# Fitting a minibinder to a putative pterin-4-alpha-carbinolamine dehydratase

The surface this binder covered ran from an acidic helix, across several strands and loops, to the target's C-terminal tail, with small hydrophobic patches set among negative charges. It belongs to a putative pterin-4-alpha-carbinolamine dehydratase from Actinomycetes.

Target sequence: MRREVPGAAGGARLGDMSADADNARPDADDRTRLTEEQIAEGLVDLPGWAFSEGSLTYTAVCETPQAAINLVAAIGQAANSQDHHPDLLWSYDEVTLDLRSHDVDGVTRRDLKLARSVSALSGEFDATPLGMD

The starting binder, a helical design of 87 residues: SSPEEDANTLAKVRRNLSEIMATLPKLRRLGRHEGDERAAAIYKKYAKLYFRLHERAVIAVRGGGVTFEDVLRETSATLAALKEAVA

The two are predicted to dock like this:
Amino acid sequence: MRREVPGAAGGARLGDMSADADNARPDADDRTRLTEEQIAEGLVDLPGWAFSEGSLTYTAVCETPQAAINLVAAIGQAANSQDHHPDLLWSYDEVTLDLRSHDVDGVTRRDLKLARSVSALSGEFDATPLGMD
Amino acid sequence: SSPEEDANTLAKVRRNLSEIMATLPKLRRLGRHEGDERAAAIYKKYAKLYFRLHERAVIAVRGGGVTFEDVLRETSATLAALKEAVA
Repeated sequence: MRREVPGAAGGARLGDMSADADNARPDADDRTRLTEEQIAEGLVDLPGWAFSEGSLTYTAVCETPQAAINLVAAIGQAANSQDHHPDLLWSYDEVTLDLRSHDVDGVTRRDLKLARSVSALSGEFDATPLGMD
Repeated sequence: SSPEEDANTLAKVRRNLSEIMATLPKLRRLGRHEGDERAAAIYKKYAKLYFRLHERAVIAVRGGGVTFEDVLRETSATLAALKEAVA
């Protein structure tokens, strides 16, 4: 696993400014395995997401099976854009996501970032987290 | 309580919440797809409890006047009741 060094120390780092800065903060090490406290903080604004056995999990309940597959497509686009992909299961009107970073066998800030995108997309598609429908 | 004790208690809270959530999809499907009125009632009750307990756990993590011990007690009791209801 390639690990990026923190840049918050004030020194400019050449060559690692692709993704232009706001998405590539290697010194914050978005690939570092998070602690349970860090995960809890990340989940504060993510209702319906849970941390279980090394991954973040979430199930969206959609109005119809067609709405569910449309949500799957939107999530896929977000995953492609972030170059970070969930395990995803579509079952009738439900879409279930399992997010983890296999390189650290756990949860990283990349997982939380994708989870935020999924939650925003769920809202745009009028989906409700399982348990809140 | 100590930070280590808090972390251990929170881990137990998370396992309890995870177990509660893990039972909900089957209950929902039984109610919705098979007309199982008992499963639907259990789903509705424990989905509300899960959401409430999850919010209380968040409050405890943020130091908002809910203790980890309170949430552990509440999630443990809820999980036990759910297991009894689905037995």

Nothing was measured at the bench, so every structure and outcome here is a computed prediction. Each mutant was made from the current lead and compared with it, beginning with the starting binder. All changes were to the binder.

Mutant 1. R62E reversed the charge of a helix 2 arginine that rested on target V44. From what the model said, it likely diminished binding greatly. No reliable pose emerged, perhaps because the target's nearby E41 and D45 repelled the glutamate.

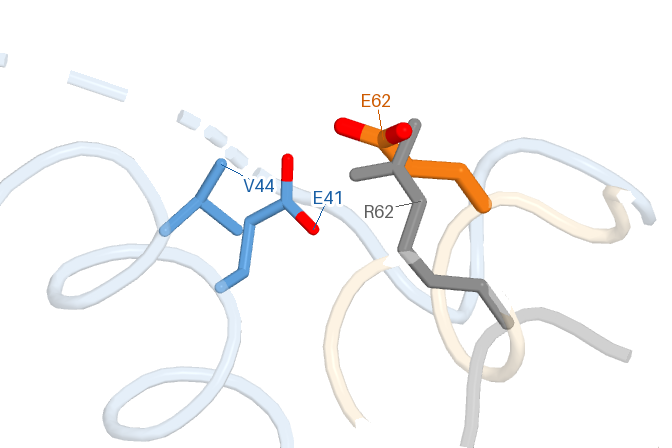
R62E near target E41 and V44, with the old side chain gray, the new one orange and target residues blue. Throughout, dashed lines are the polar contacts of just the one model drawn; some don't hold up in repeat predictions, and the text doesn't count them.

Mutant 2. L24F and R28K in helix 1 came with Y43V in helix 2. L24 had grazed target L130, R28 had formed salt bridges with target D93, E94 and D133, and Y43 had hydrogen-bonded to target G131 and D133. This variant was predicted to engage the target far less strongly than the current lead. The model could not place it with confidence, possibly because several contacts with the tail were disturbed at once.

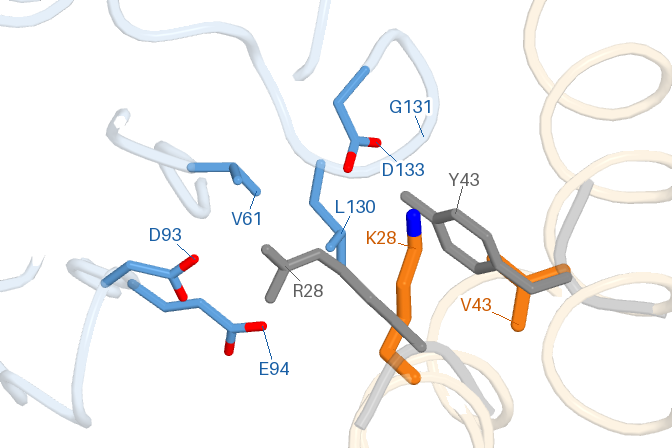
R28K and Y43V laid onto the earlier pose, near target D93, E94, G131 and D133.

Mutant 3. A11I, M21Q and R32L all fell in helix 1. A11 and M21 had brushed target E36 and L130, respectively, while R32 had paired with target D93. The variant showed sharply reduced predicted binding. Its pose was uncertain, and losing either the charge pair or the greasy methionine could have contributed.

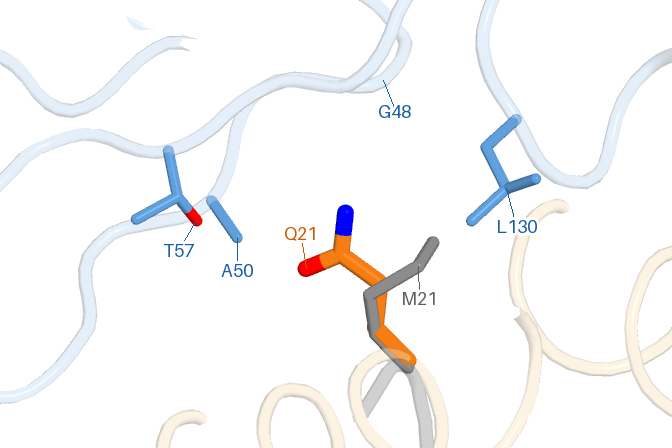
M21Q laid onto the earlier pose, near target G48, A50 and L130.

Mutant 4. R28F alone replaced the arginine that lay against target V61 and bridged three target acids. My read of the model: probably a large loss in affinity. No dependable pose formed, suggesting that in this background the ring could not make up for the salt bridges.

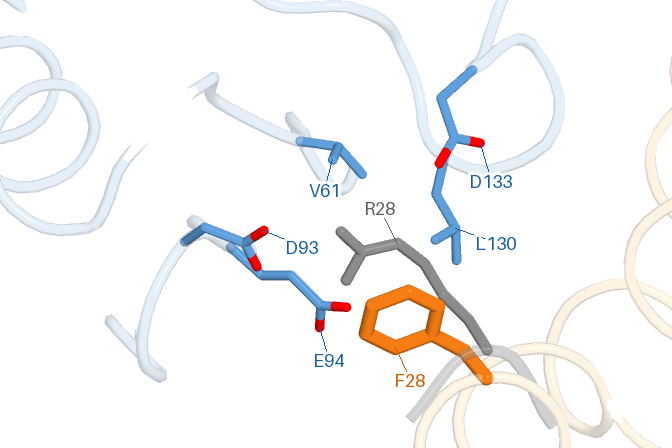
R28F laid onto the earlier pose, near target V61, E94 and L130.

Mutant 5. R28I, H33F and F51I changed that same arginine, a helix 1 histidine touching target Y92, and a helix 2 phenylalanine touching target M132. Predicted binding came out weaker than for the current lead. With no trustworthy pose, the cause could not be traced to any one change.

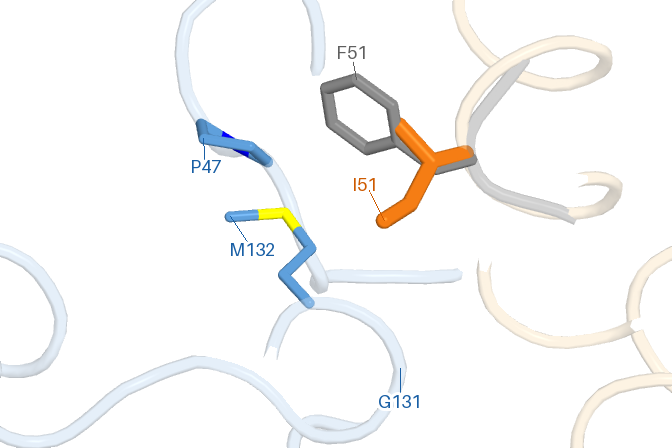
F51I laid onto the earlier pose, near target P47, G131 and M132.

Mutant 6. R28K and R32K swapped two arginines that paired with target D93, and F51Q removed the ring on target M132. The prediction: a much worse binder. Its placement was unresolved. Keeping both positive charges was evidently not enough in this combination.

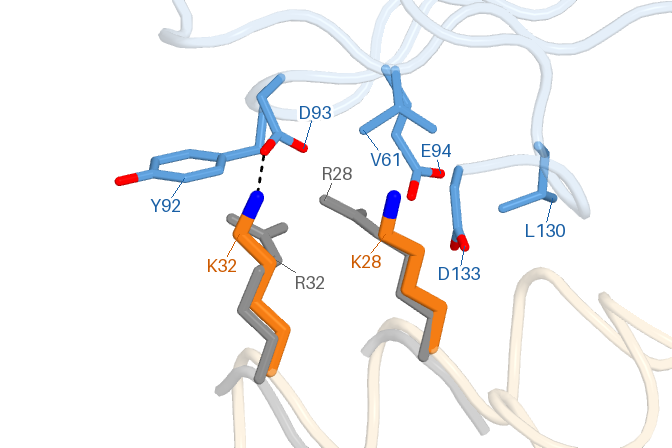
R28K and R32K near target D93, E94 and D133.

Mutant 7. F51N changed only the phenylalanine on target M132. According to the model, it likely diminished binding. There was no firm pose to inspect, but short, polar asparagine probably offered the methionine too little hydrocarbon surface.

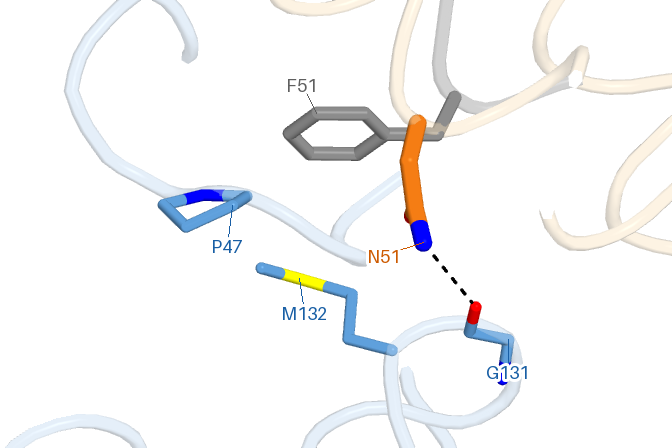
F51N near target P47, G131 and M132.

Mutant 8. R28Y put tyrosine where arginine had reached target D93, E94 and D133. The modelled variant engaged the target much less strongly than the current lead. It found no convincing pose, and a neutral hydroxyl was presumably a poor substitute for those charge pairs.

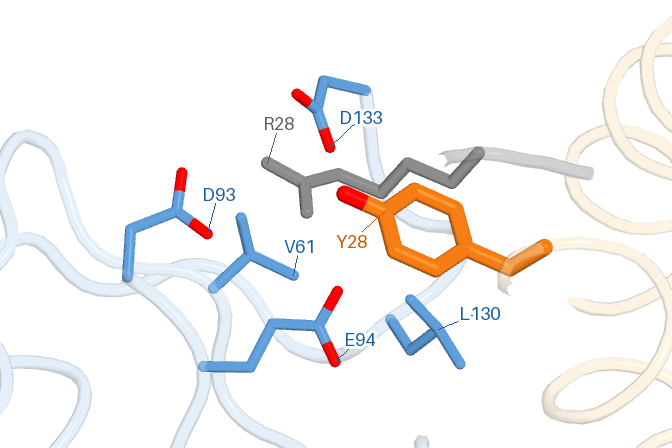
R28Y near target V61, D93, E94 and D133.

Mutant 9. R28Y returned with P25V and L49K. P25 in helix 1 had sat against target L130, while L49 in helix 2 had no lasting target contact. The variant showed greatly reduced computed binding. Its pose was again unclear, and the added changes did not appear to offset the tyrosine.

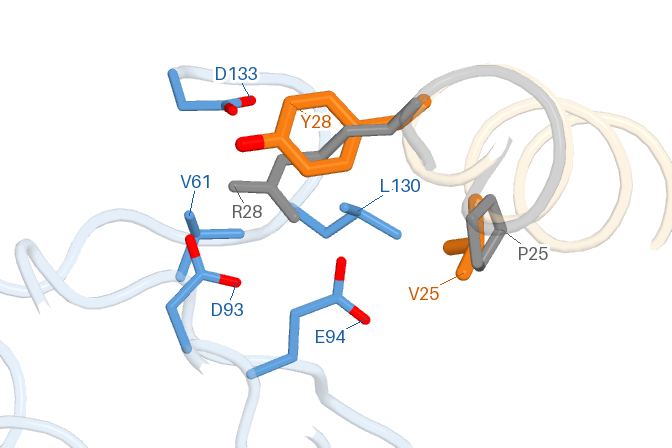
R28Y and P25V laid onto the earlier pose, near target V61, E94 and L130.

Mutant 10. R28F, F51K and F68L altered the acid-bridging arginine, the ring on target M132, and a helix 3 residue with no regular target contact. My read of the prediction: probably a large gain in affinity. This became the current lead, carrying all three changes forward. The pose shifted, with F28 nestling against target V61 and L130, and K51 still touching target M132. Binder A7 gained target E37 and binder L10 gained target A40 and E41, while binder H33 and V61 let go of target Y92 and A40, respectively. Since R28F alone had fared badly, the ring seemed to need one or both companions. Lysine may have helped by offering the methionine a long carbon chain while restoring a positive charge.

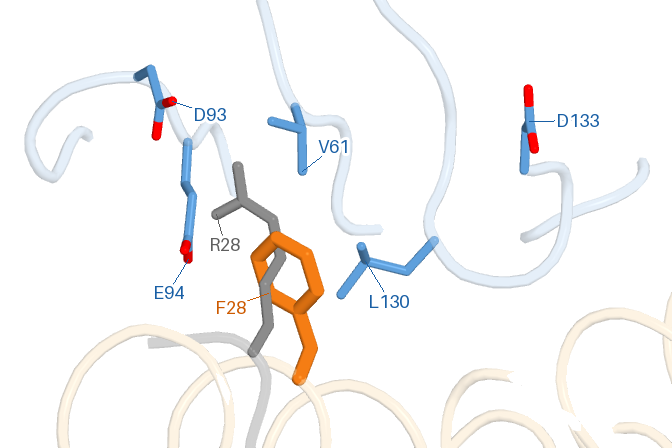
R28F near target V61, E94 and L130.

Mutant 11. V58F enlarged a helix 2 valine that had been modelled against target V44. Binding came out far weaker in the prediction than for the current lead. The model settled on no clear pose, plausibly because the ring was too bulky for a close valine-to-valine contact.

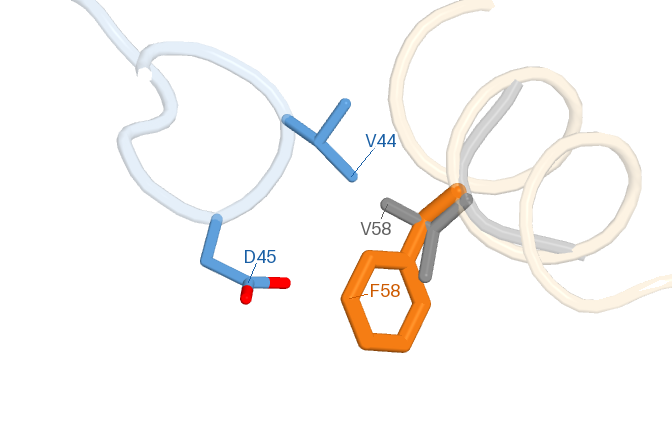
V58F laid onto the earlier pose, near target V44 and D45.

Mutant 12. Y43T shortened the residue that hydrogen-bonded to the backbone of target G131. The computed verdict: a much worse binder. No reliable pose remained. Threonine also has a hydroxyl, but probably could not reach as far.

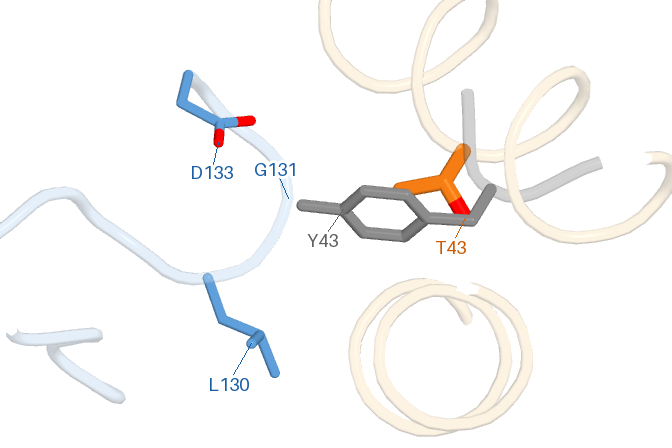
Y43T near target L130, G131 and D133.

Mutant 13. L24A, F28Y and R62S changed a leucine grazing target G131, the ring on target V61 and L130, and an arginine now paired with target D45. From what the model said, they likely diminished binding greatly. A24 skimmed the target's tail, Y28 kept the ring's contacts and added target E94, and S62 lost its hold. Binder M21 gained target G131, but binder R32 and Y50 parted from target E94 and G48, respectively. The missing salt bridges were plausible causes, though no change was isolated.

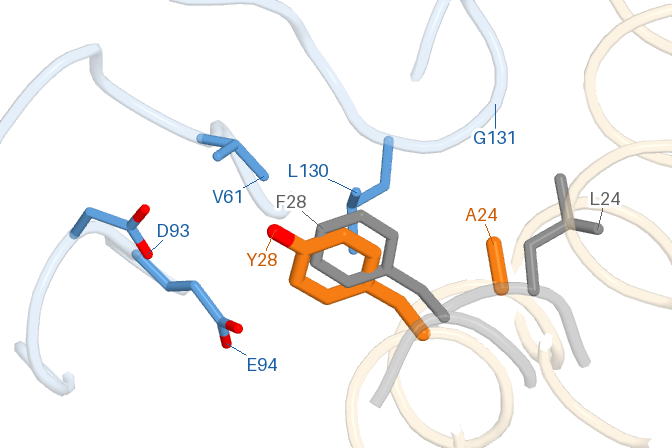
F28Y and L24A near target V61, E94, L130 and G131.

Mutant 14. R62K exchanged the arginine paired with target D45 for another positive residue. The variant was predicted to engage the target far less strongly than the current lead. K62 made no persistent contact. Binder R29 and H33 gained hydrogen bonds to target T96 and E94, but contacts with target E36, G48 and W49 disappeared. Arginine's reach and broad, hydrogen-bonding tip seemed to matter beyond its charge.

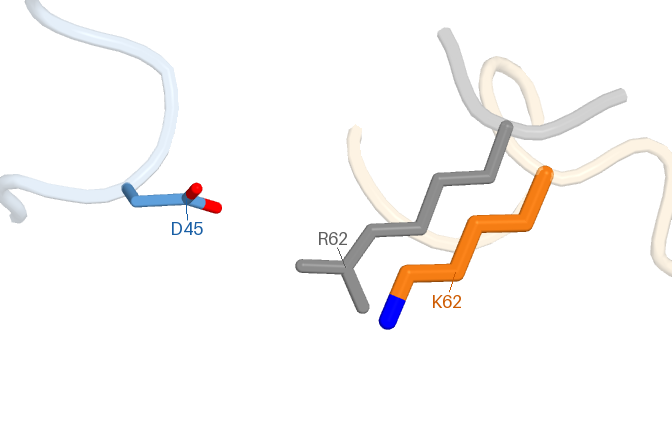
R62K near target D45.

Mutant 15. R14S trimmed a helix 1 arginine that lay on target A40 and L43 and hydrogen-bonded to the backbone of target W49. The variant showed improved predicted binding and became the current lead. S14 kept only the contact with target A40, so the contacts did not explain the gain. A small side chain may simply have fitted more easily against the target helix.

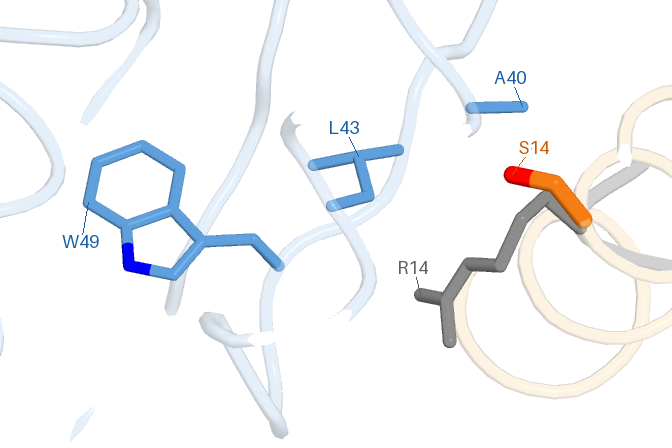
R14S near target A40, L43 and W49.

Mutant 16. A7R, S14T and S18M ran along helix 1. A7 had touched target E37, S14 had met target A40, and S18 had lain on target A50 and F51, hydrogen-bonding to the latter's backbone. Modelled binding came out much weaker than for the current lead. R7 paired with target E41, T14 stayed on target A40, and M18 touched target A40, L43 and F51 without the hydrogen bond. Binder F28 gained target E94, but binder L10, A11 and R29 lost target A40, E36 and E94, respectively. The added bulk may have unseated the helix.

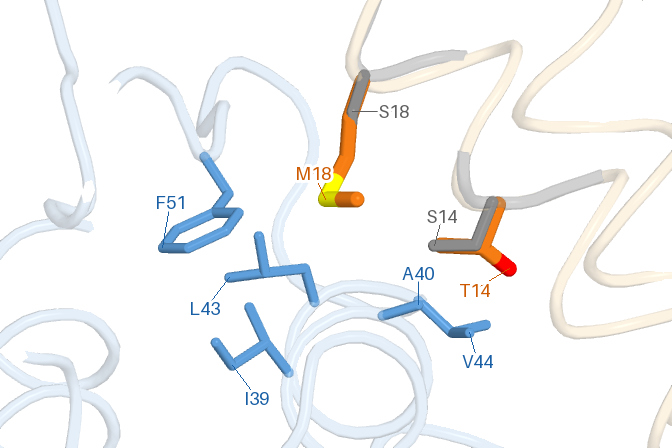
S18M and S14T near target A40, L43 and F51, with the old binder laid onto the new pose.

Mutant 17. S14W and S18M enlarged the serines facing target A40 and F51. Y50T shortened a helix 2 tyrosine that hydrogen-bonded to the backbone of target G48 and touched target G131 and M132. The prediction: a far worse binder. W14 reached target A40 and V44, M18 lay on target L43, A50 and F51, and T50 only brushed the tail. Binder L24 and H54 gained tail contacts, while binder A7 and L10 lost contacts with the target helix. Crowding and the lost backbone hydrogen bonds could both have contributed.

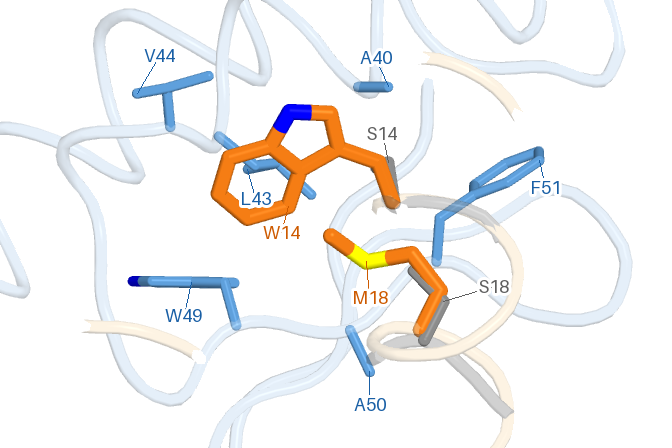
S18M and S14W near target A40, V44 and F51, with the old binder laid onto the new pose.

The best design overall was mutant 15, which carried R14S, R28F, F51K and F68L. It had a confidently modelled interface and was predicted to bind far better than the starting binder.

Its sequence: SSPEEDANTLAKVSRNLSEIMATLPKLFRLGRHEGDERAAAIYKKYAKLYKRLHERAVIAVRGGGVTLEDVLRETSATLAALKEAVA

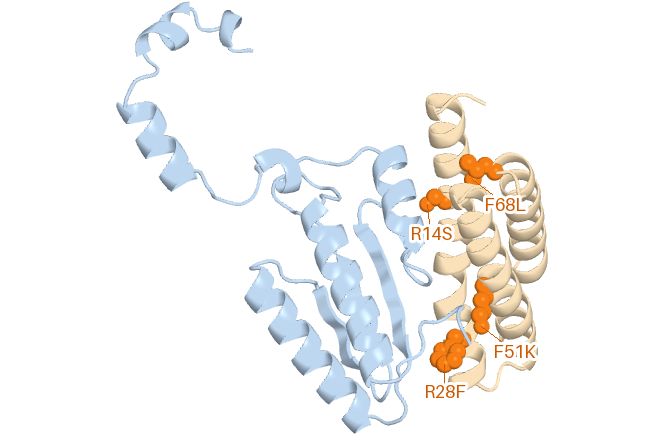
The final complex, with the target pale blue, the binder pale orange and side chains that differ from the start as orange spheres.

Against this target, the predictions favored two helices that combined close packing with backbone hydrogen bonds. On binder helix 1, that meant small residues at 14 and 18, facing target A40 and F51, and phenylalanine at 28 over target V61 and L130, though that ring was favored only alongside F51K and F68L. On helix 2, it meant tyrosines at 43 and 50 reaching the backbone of target G131 and G48, a side chain at 51 long enough to lie on target M132, and a compact valine at 58 against target V44. Binder arginines at 15, 29, 32 and 62 met the surrounding acids.

The predictions argued against replacing binder R62, even with lysine, shortening Y43, enlarging V58, or introducing a ring at 28 on its own. They also disfavored extra bulk at 14 and 18 and a shorter residue at 50, although that evidence came mainly from combined changes.